# Fitting a helical minibinder to a Kineococcus anti-anti-sigma factor

The surface this binder covers on the Kineococcus anti-anti-sigma factor is mostly helical, a patch of leucines, alanines and other small residues bordered by arginines and an aspartate. The 86-residue binder lays its first two helices across it.

Target sequence: MTSNDAFSGPPGSVDVRLTGDHVVVCLAGEVDAYLGPDLVRCVDQALAARLPVVVEAARVTFMDSTGLGFLARLASRSGERRITLDGAPDVVRHLVHRARLDGMIDFTPAP

Starting binder: GLEEMIFPIFELIYKAVKEGGLPPKTYLKILEVINDALNVVKLNGDEEKAKKILEEDPEVREFFEKHPKIKELVLKAIEEALKERQ

Predicted starting complex, target first:
Amino acid sequence: MTSNDAFSGPPGSVDVRLTGDHVVVCLAGEVDAYLGPDLVRCVDQALAARLPVVVEAARVTFMDSTGLGFLARLASRSGERRITLDGAPDVVRHLVHRARLDGMIDFTPAP
Amino acid sequence: GLEEMIFPIFELIYKAVKEGGLPPKTYLKILEVINDALNVVKLNGDEEKAKKILEEDPEVREFFEKHPKIKELVLKAIEEALKERQ
């Protein structure tokens, strides 16, 4: 394959599933305002389970303040629990740090 | 653009919440409310509803009343989001 031009990344996606004793929110691709309606729906689904929430972010390629707002909403509404951000790439980690959320969200590296 | 404007605003809010002795959850709630207001503009262009969202939660309303310069910056970010939509 010969490509010497800019490459558009895949569109963003968000999905929610129950696994054992926790909820997994899977983020992938470009997390921005275009994904906003799906993010709102997924916050409602994740919180409705009343279980610990893990956000898997290893496949996120881009995130802006929309994705940050999603994380803040989850963290704000999770009661006494802290949400866990799993596999977060540098683009996500830097954003969380810039917004001062790293003290309010637990991080785990990929196993 | 909007992203360059919003993160300095978040820093000012974080410092104001911390210096005011407010709990960390207050910071999260303010961020949530700002995001809700911005999303209404991004999705619907409804600047007036965005401004109302900033006033709905008593705790967030009180924060903005005590920090009018921060509120002014958030209103400017709402205007910028509207410009970027257009």

All structures and binding outcomes here come from computer prediction, not from measurement. Each mutant is built on the working design, meaning the best one so far, and compared with it. Edits always refer to binder positions.

## The rim at target D64 and S65

The first mutant combines E3M and P24D, and the predicted effect is positive. Binder E3 hydrogen-bonds to target S65 but sits close to the like charge of target D64. Methionine gives up the hydrogen bonds and still rests against both residues, plausibly gaining by removing the repulsion. Binder D24 touches target M104 as the proline did. The edits can't be credited separately, and both enter the working design.

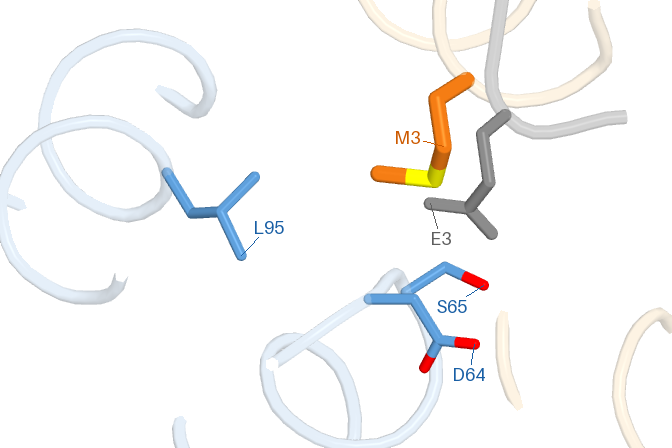
E3M beside target D64, S65 and L95, with the old side chain gray, the new one orange and target residues blue. Only one of the repeated predictions is pictured each time, with dashes for its possible hydrogen bonds; the text follows the consensus of the predictions, so the two can differ.

M3E with Y14K and N39D scores far below the working design. Glutamate recovers the bonds to target S65, along with the unfavorable charge beside D64. Binder K14 keeps the tyrosine's contacts with target R100 and M104, but brings a positive charge to an arginine. Binder D39 loses the asparagine's hydrogen bond to target T66. Any of these could contribute.

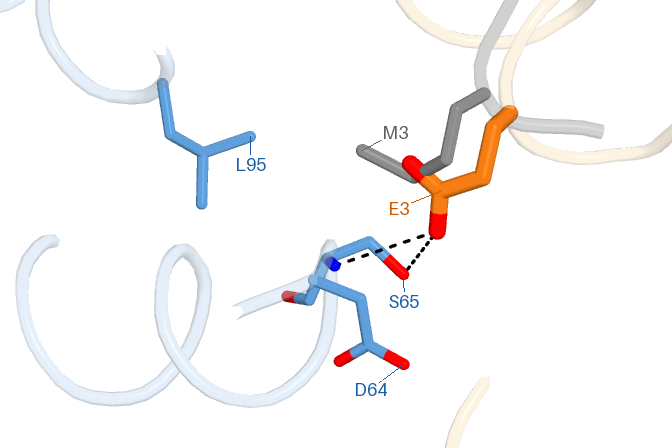
M3E near target D64, S65 and L95.

## The patch from target A72 to M104

For Y14D plus Y27L, the predicted effect is strongly negative. Binder D14 forms a salt bridge with target R100 but no longer reaches M104. Leucine at 27 has no hydroxyl to bond with the backbone of target A99, and it loses R100 too. One new charge pair apparently cannot replace two tyrosines that offer both broad rings and polar tips.

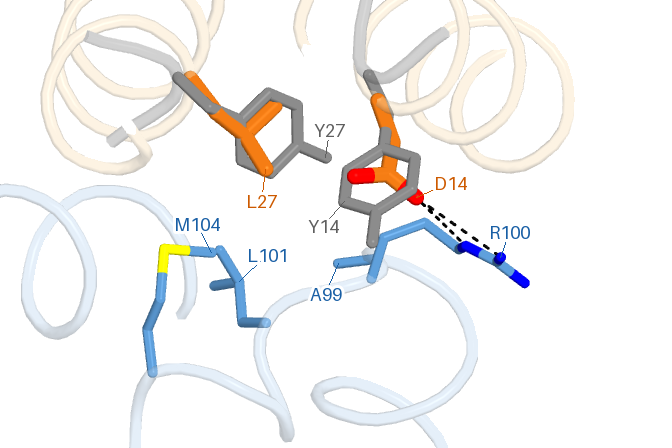
Y14D and Y27L with target A99, R100, L101 and M104.

K25M together with L28M scores below the working design. Binder K25 donates hydrogen bonds to the target backbone at A75 and G79, whereas methionine merely touches G79. At binder position 28, methionine keeps target A75, S76 and M104 but drops A72, so branched leucine may fit this spot more closely.

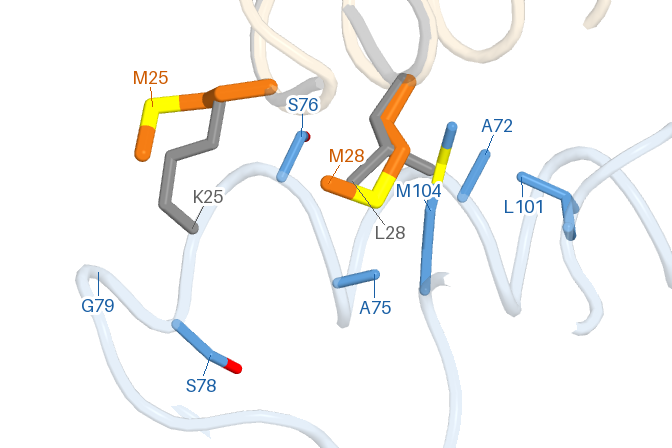
K25M and L28M among target A72, A75, S76, G79 and M104.

Pairing F7Y with F10R has a large negative predicted effect. Binder F7 lies against target L68, L95, R98 and A99, and tyrosine retains only R98. Its hydroxyl may be awkward among the leucines. Binder R10 still touches target A99 but puts a charge into largely nonpolar surroundings, and binder M3 loses its contacts as well.

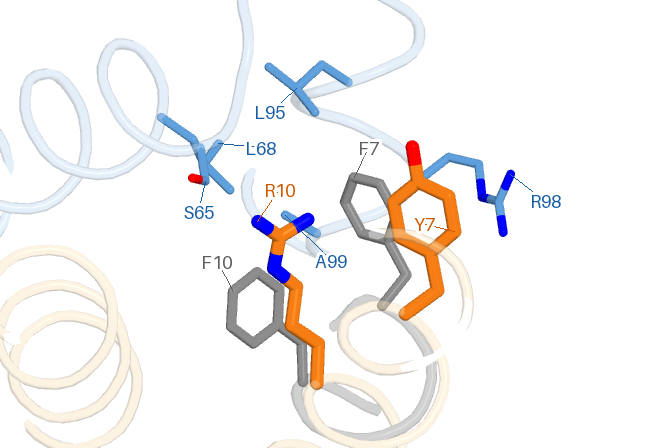
F7Y and F10R facing target S65, L68, L95, R98 and A99.

The mutant carrying E11R and L28S lands far below the working design. Reversing the charge at binder position 11 removes the salt bridge to target R100 and leaves no lasting contact. Binder S28 finds a hydrogen bond to the backbone of target S76, but is too short to cover A72 and A75 as leucine does.

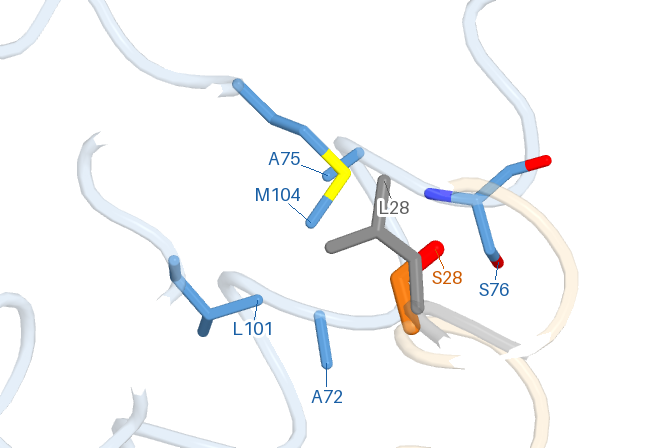
L28S beside target A72, A75, S76, L101 and M104.

## Helix 2 and its neighbors on the target

K29I, E32M and V74T together score above the working design. Binder M32 still lies against target R73, though the glutamate's salt bridges to R73 and R77 are gone. Exposed salt bridges often earn little because water competes for them, and methionine may suit the arginine's hydrocarbon stem. Binder I29 only grazes target S76, like the lysine before it, and binder T74 is away from the interface.

Elsewhere, binder L31, N35 and L43 pick up contacts with target A72, S65 and Y34, respectively. Which edit matters is unresolved, and all three are carried forward.

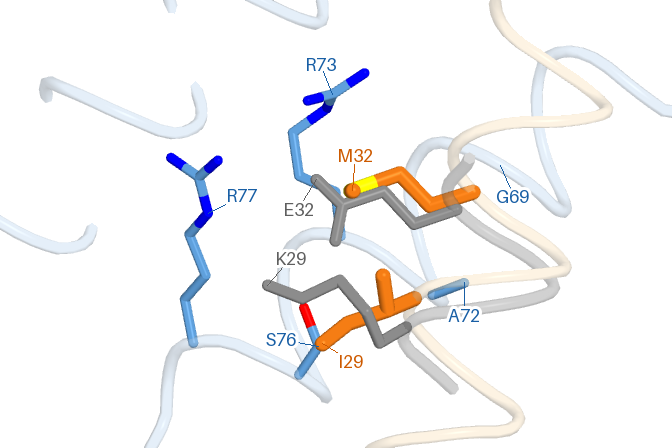
E32M and K29I along target A72, R73, S76 and R77.

With K25R and D36I, the predicted effect is negative. Binder R25 keeps the contact with target S76 and adds a hydrogen bond to its backbone. Isoleucine at 36, however, gives up the aspartate's salt bridge and hardly reaches target R73. With binder position 32 now neutral, that remaining charge pair may be worth keeping.

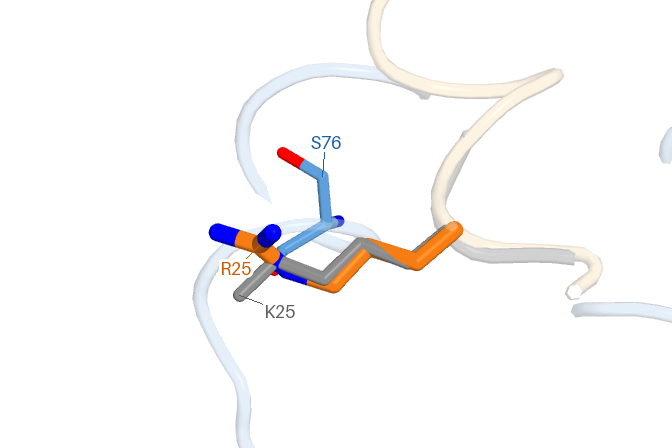
K25R next to target S76.

K25S plus I29L also scores below the working design. Neither new side chain holds a contact with the target, whereas binder K25 rests on S76 and I29 brushes it. Binder Y14 also loses target M104, and Y27 loses L101, which suggests that this end of the interface loosens.

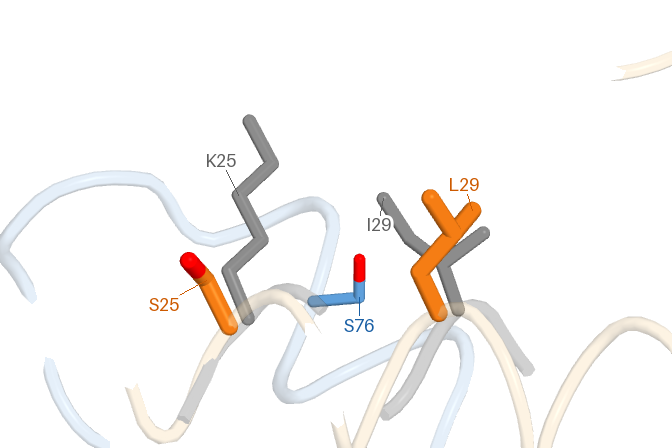
K25S and I29L near target S76.

The predicted effect of Y14W with Y27V is negative. Binder W14 keeps target R100 and M104, and takes over the hydrogen bond to the A99 backbone. Valine at 27 loses everything the tyrosine touches, including target L101. The larger ring at 14 seems to compensate only partly.

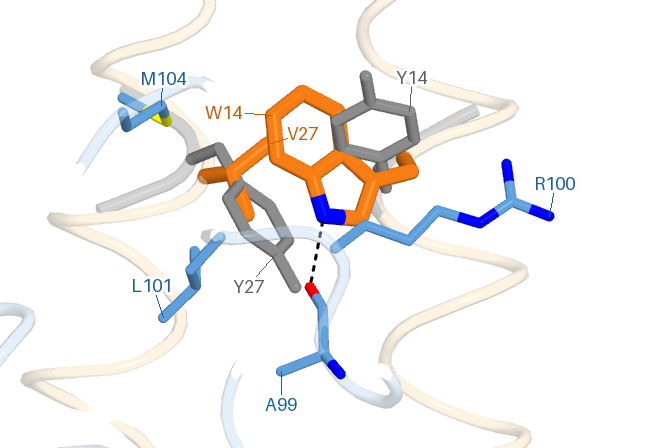
Y14W and Y27V around target A99, R100, L101 and M104.

Combining K25M with I29R gives a score below the working design. Binder M25 still rests on target S76, while R29 finds no stable partner. Binder Y14 loses target M104, and N35 loses its bond to target S65. The small changes at the edited positions don't clearly explain the result.

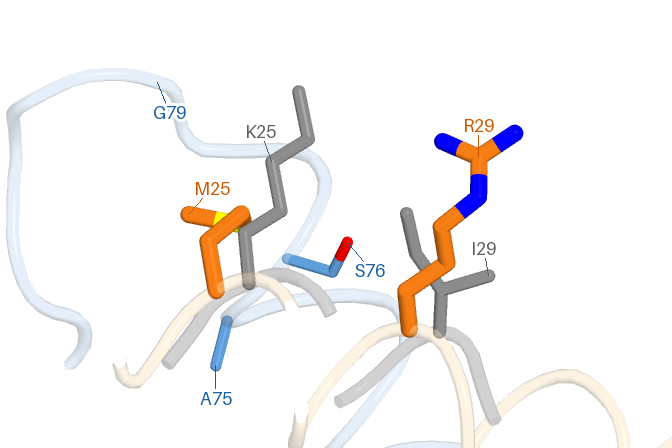
K25M and I29R near target A75, S76 and G79.

## The center, around target L68 and A72

F7E with L28F falls far below the working design, and the prediction cannot place the binder reliably. That leaves no new contacts to read. Presumably glutamate is a poor match for target L68 and L95, or phenylalanine is too bulky for leucine's place against A72 and A75, or both.

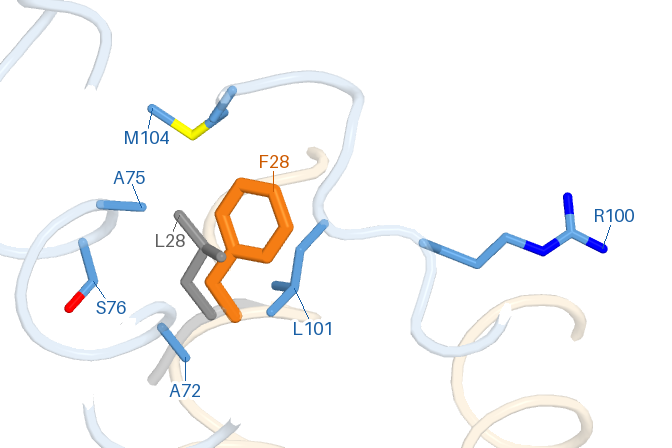
L28F with target A72, A75, S76, L101 and M104.

M32E and N35Y have a strongly negative predicted effect. Binder E32 restores the salt bridges to target R73 and R77 and bonds to S76. Binder Y35 reaches target L68 but loses the asparagine's hydrogen bond to S65. Binder Y27 and L31 come away from target L101 and A72, so the big ring over G69 may be propping the helices apart.

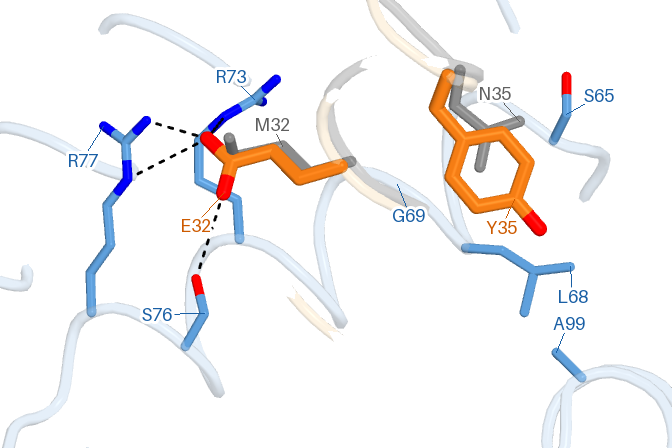
M32E and N35Y against target S65, L68, G69, R73, S76 and R77.

The triple mutant M3K, L31H and D36T scores far below the working design, with no trustworthy binding position. It replaces the binder's methionine at target D64 and S65, puts a polar ring where leucine meets target A72 and L101, and removes the acid paired with target R73. Their shares of the loss are unknown.

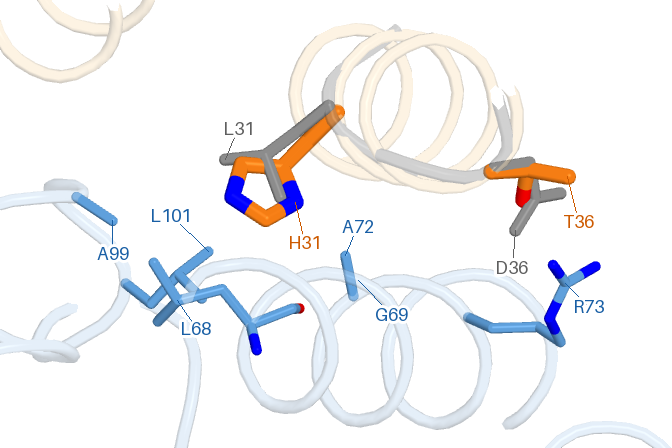
L31H and D36T laid onto the earlier design's pose, with target L68, A72, R73 and L101.

When Y14D accompanies L28S, the predicted effect is again strongly negative. Binder D14 pairs with target R100 but leaves M104, S28 uncovers target A72 and A75, and binder K18 ends up near the like charge of R100. Each edit has now fared badly with two different partners, which suggests that small polar residues suit neither position.

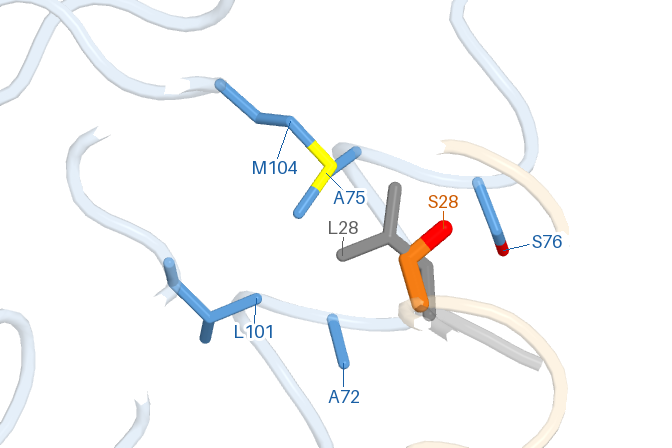
L28S among target A72, A75, S76, L101 and M104.

F7Y combined with N35Y scores far below the working design. Binder Y7 touches target R98 and A99 but again misses L68 and L95. Binder Y35 again trades the bond to target S65 for contact with L68, while binder Y27 and L31 lose target L101 and A72. The repeated pattern points to poor fit, though neither tyrosine is tested alone.

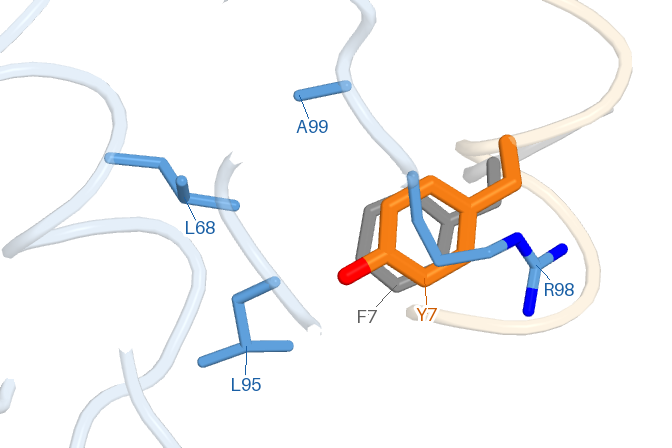
F7Y facing target L68, L95, R98 and A99.

## The flanks and their arginines

For M32D with L43W, the predicted effect is negative. Binder D32 makes salt bridges to target R73 and R77 and a hydrogen bond to S76, and binder W43 shifts from target Y34 to G36 and V40. Meanwhile binder L28 and L31 both lose target A72. Polar gains at the edge may be costing nonpolar contact in the middle.

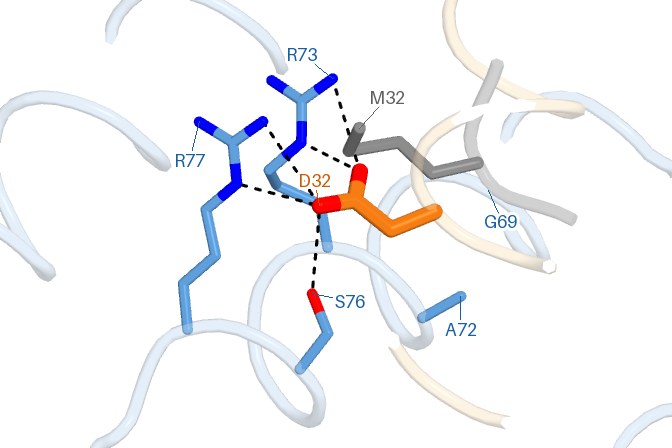
M32D beside target A72, R73, S76 and R77.

E11D plus L31F scores below the working design. The shorter acid keeps its salt bridge to target R100, and binder F31 adds target L68, G69 and A99 to the leucine's A72 and L101. The contacts don't readily explain the drop. The ring may crowd the center, or binder K15, now close to target R100, may add repulsion.

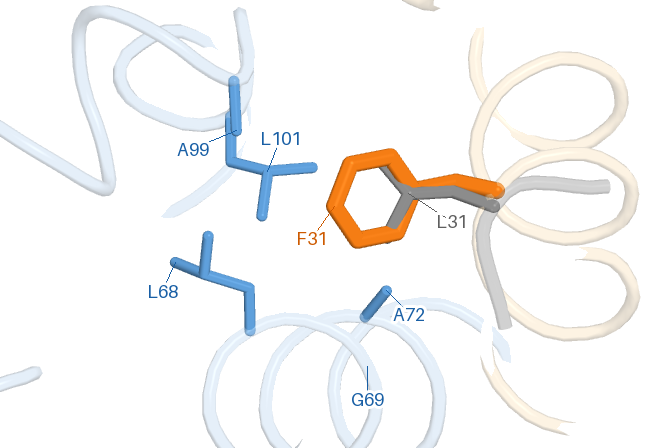
L31F among target L68, G69, A72, A99 and L101.

F7L with P8D has a positive predicted effect. Binder L7 keeps only target R98 from the phenylalanine's contacts, but binder F10 now meets target L68 and I6 meets S65. Binder D8 forms a salt bridge with target R98, where proline has no steady contact. Removing a proline may also make helix 1 more regular. The credit can't be divided, and both edits join the working design.

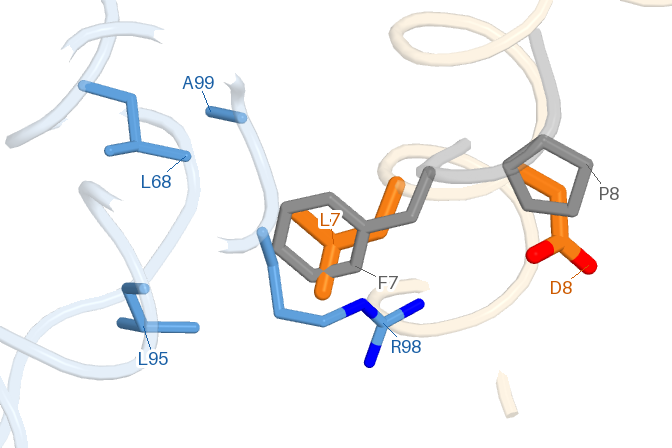
F7L and P8D with target L68, L95, R98 and A99.

## What this target wants from a binder

The best design overall carries E3M, F7L, P8D, P24D, K29I, E32M and V74T. It scores far above the starting binder, and its interface is predicted with confidence.

Final binder: GLMEMILDIFELIYKAVKEGGLPDKTYLIILMVINDALNVVKLNGDEEKAKKILEEDPEVREFFEKHPKIKELTLKAIEEALKERQ

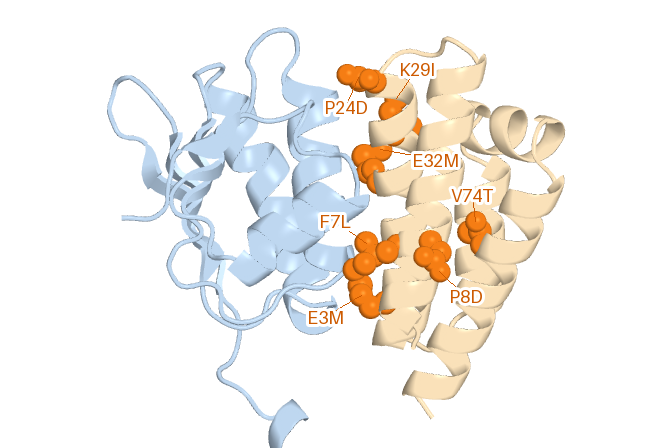
The whole final complex, with the target pale blue, the binder pale orange and side chains that differ from the start as orange spheres.

Every mutant changes several residues, so preferences at single positions are inferences. In the center, the predictions favor nonpolar side chains of the right size: binder F10 on target L68, L28 across A72, A75, S76 and M104, and L31 on L101. They favor tyrosines at binder positions 14 and 27 beside target M104, with Y27 bonding to the A99 backbone, and a compact asparagine at 35 over target G69.

Around the rim, the predictions favor acids facing the target's arginines: binder E4 and D8 at R98, E11 at R100, and D36 at R73. Binder N39 and K42 complete the edge by pairing with target T66 and D64. Methionine is favored at binder positions 3 and 32, lysine at 25, and leucine at 7 when D8 accompanies it.

The predictions argue against like charges beside target D64 or R100, small polar residues at binder positions 14 and 28, tyrosine or glutamate at 7, and bulky rings at 28, 31 or 35. Above all, they disfavor gaining a salt bridge or hydrogen bond at the expense of a close fit in the center.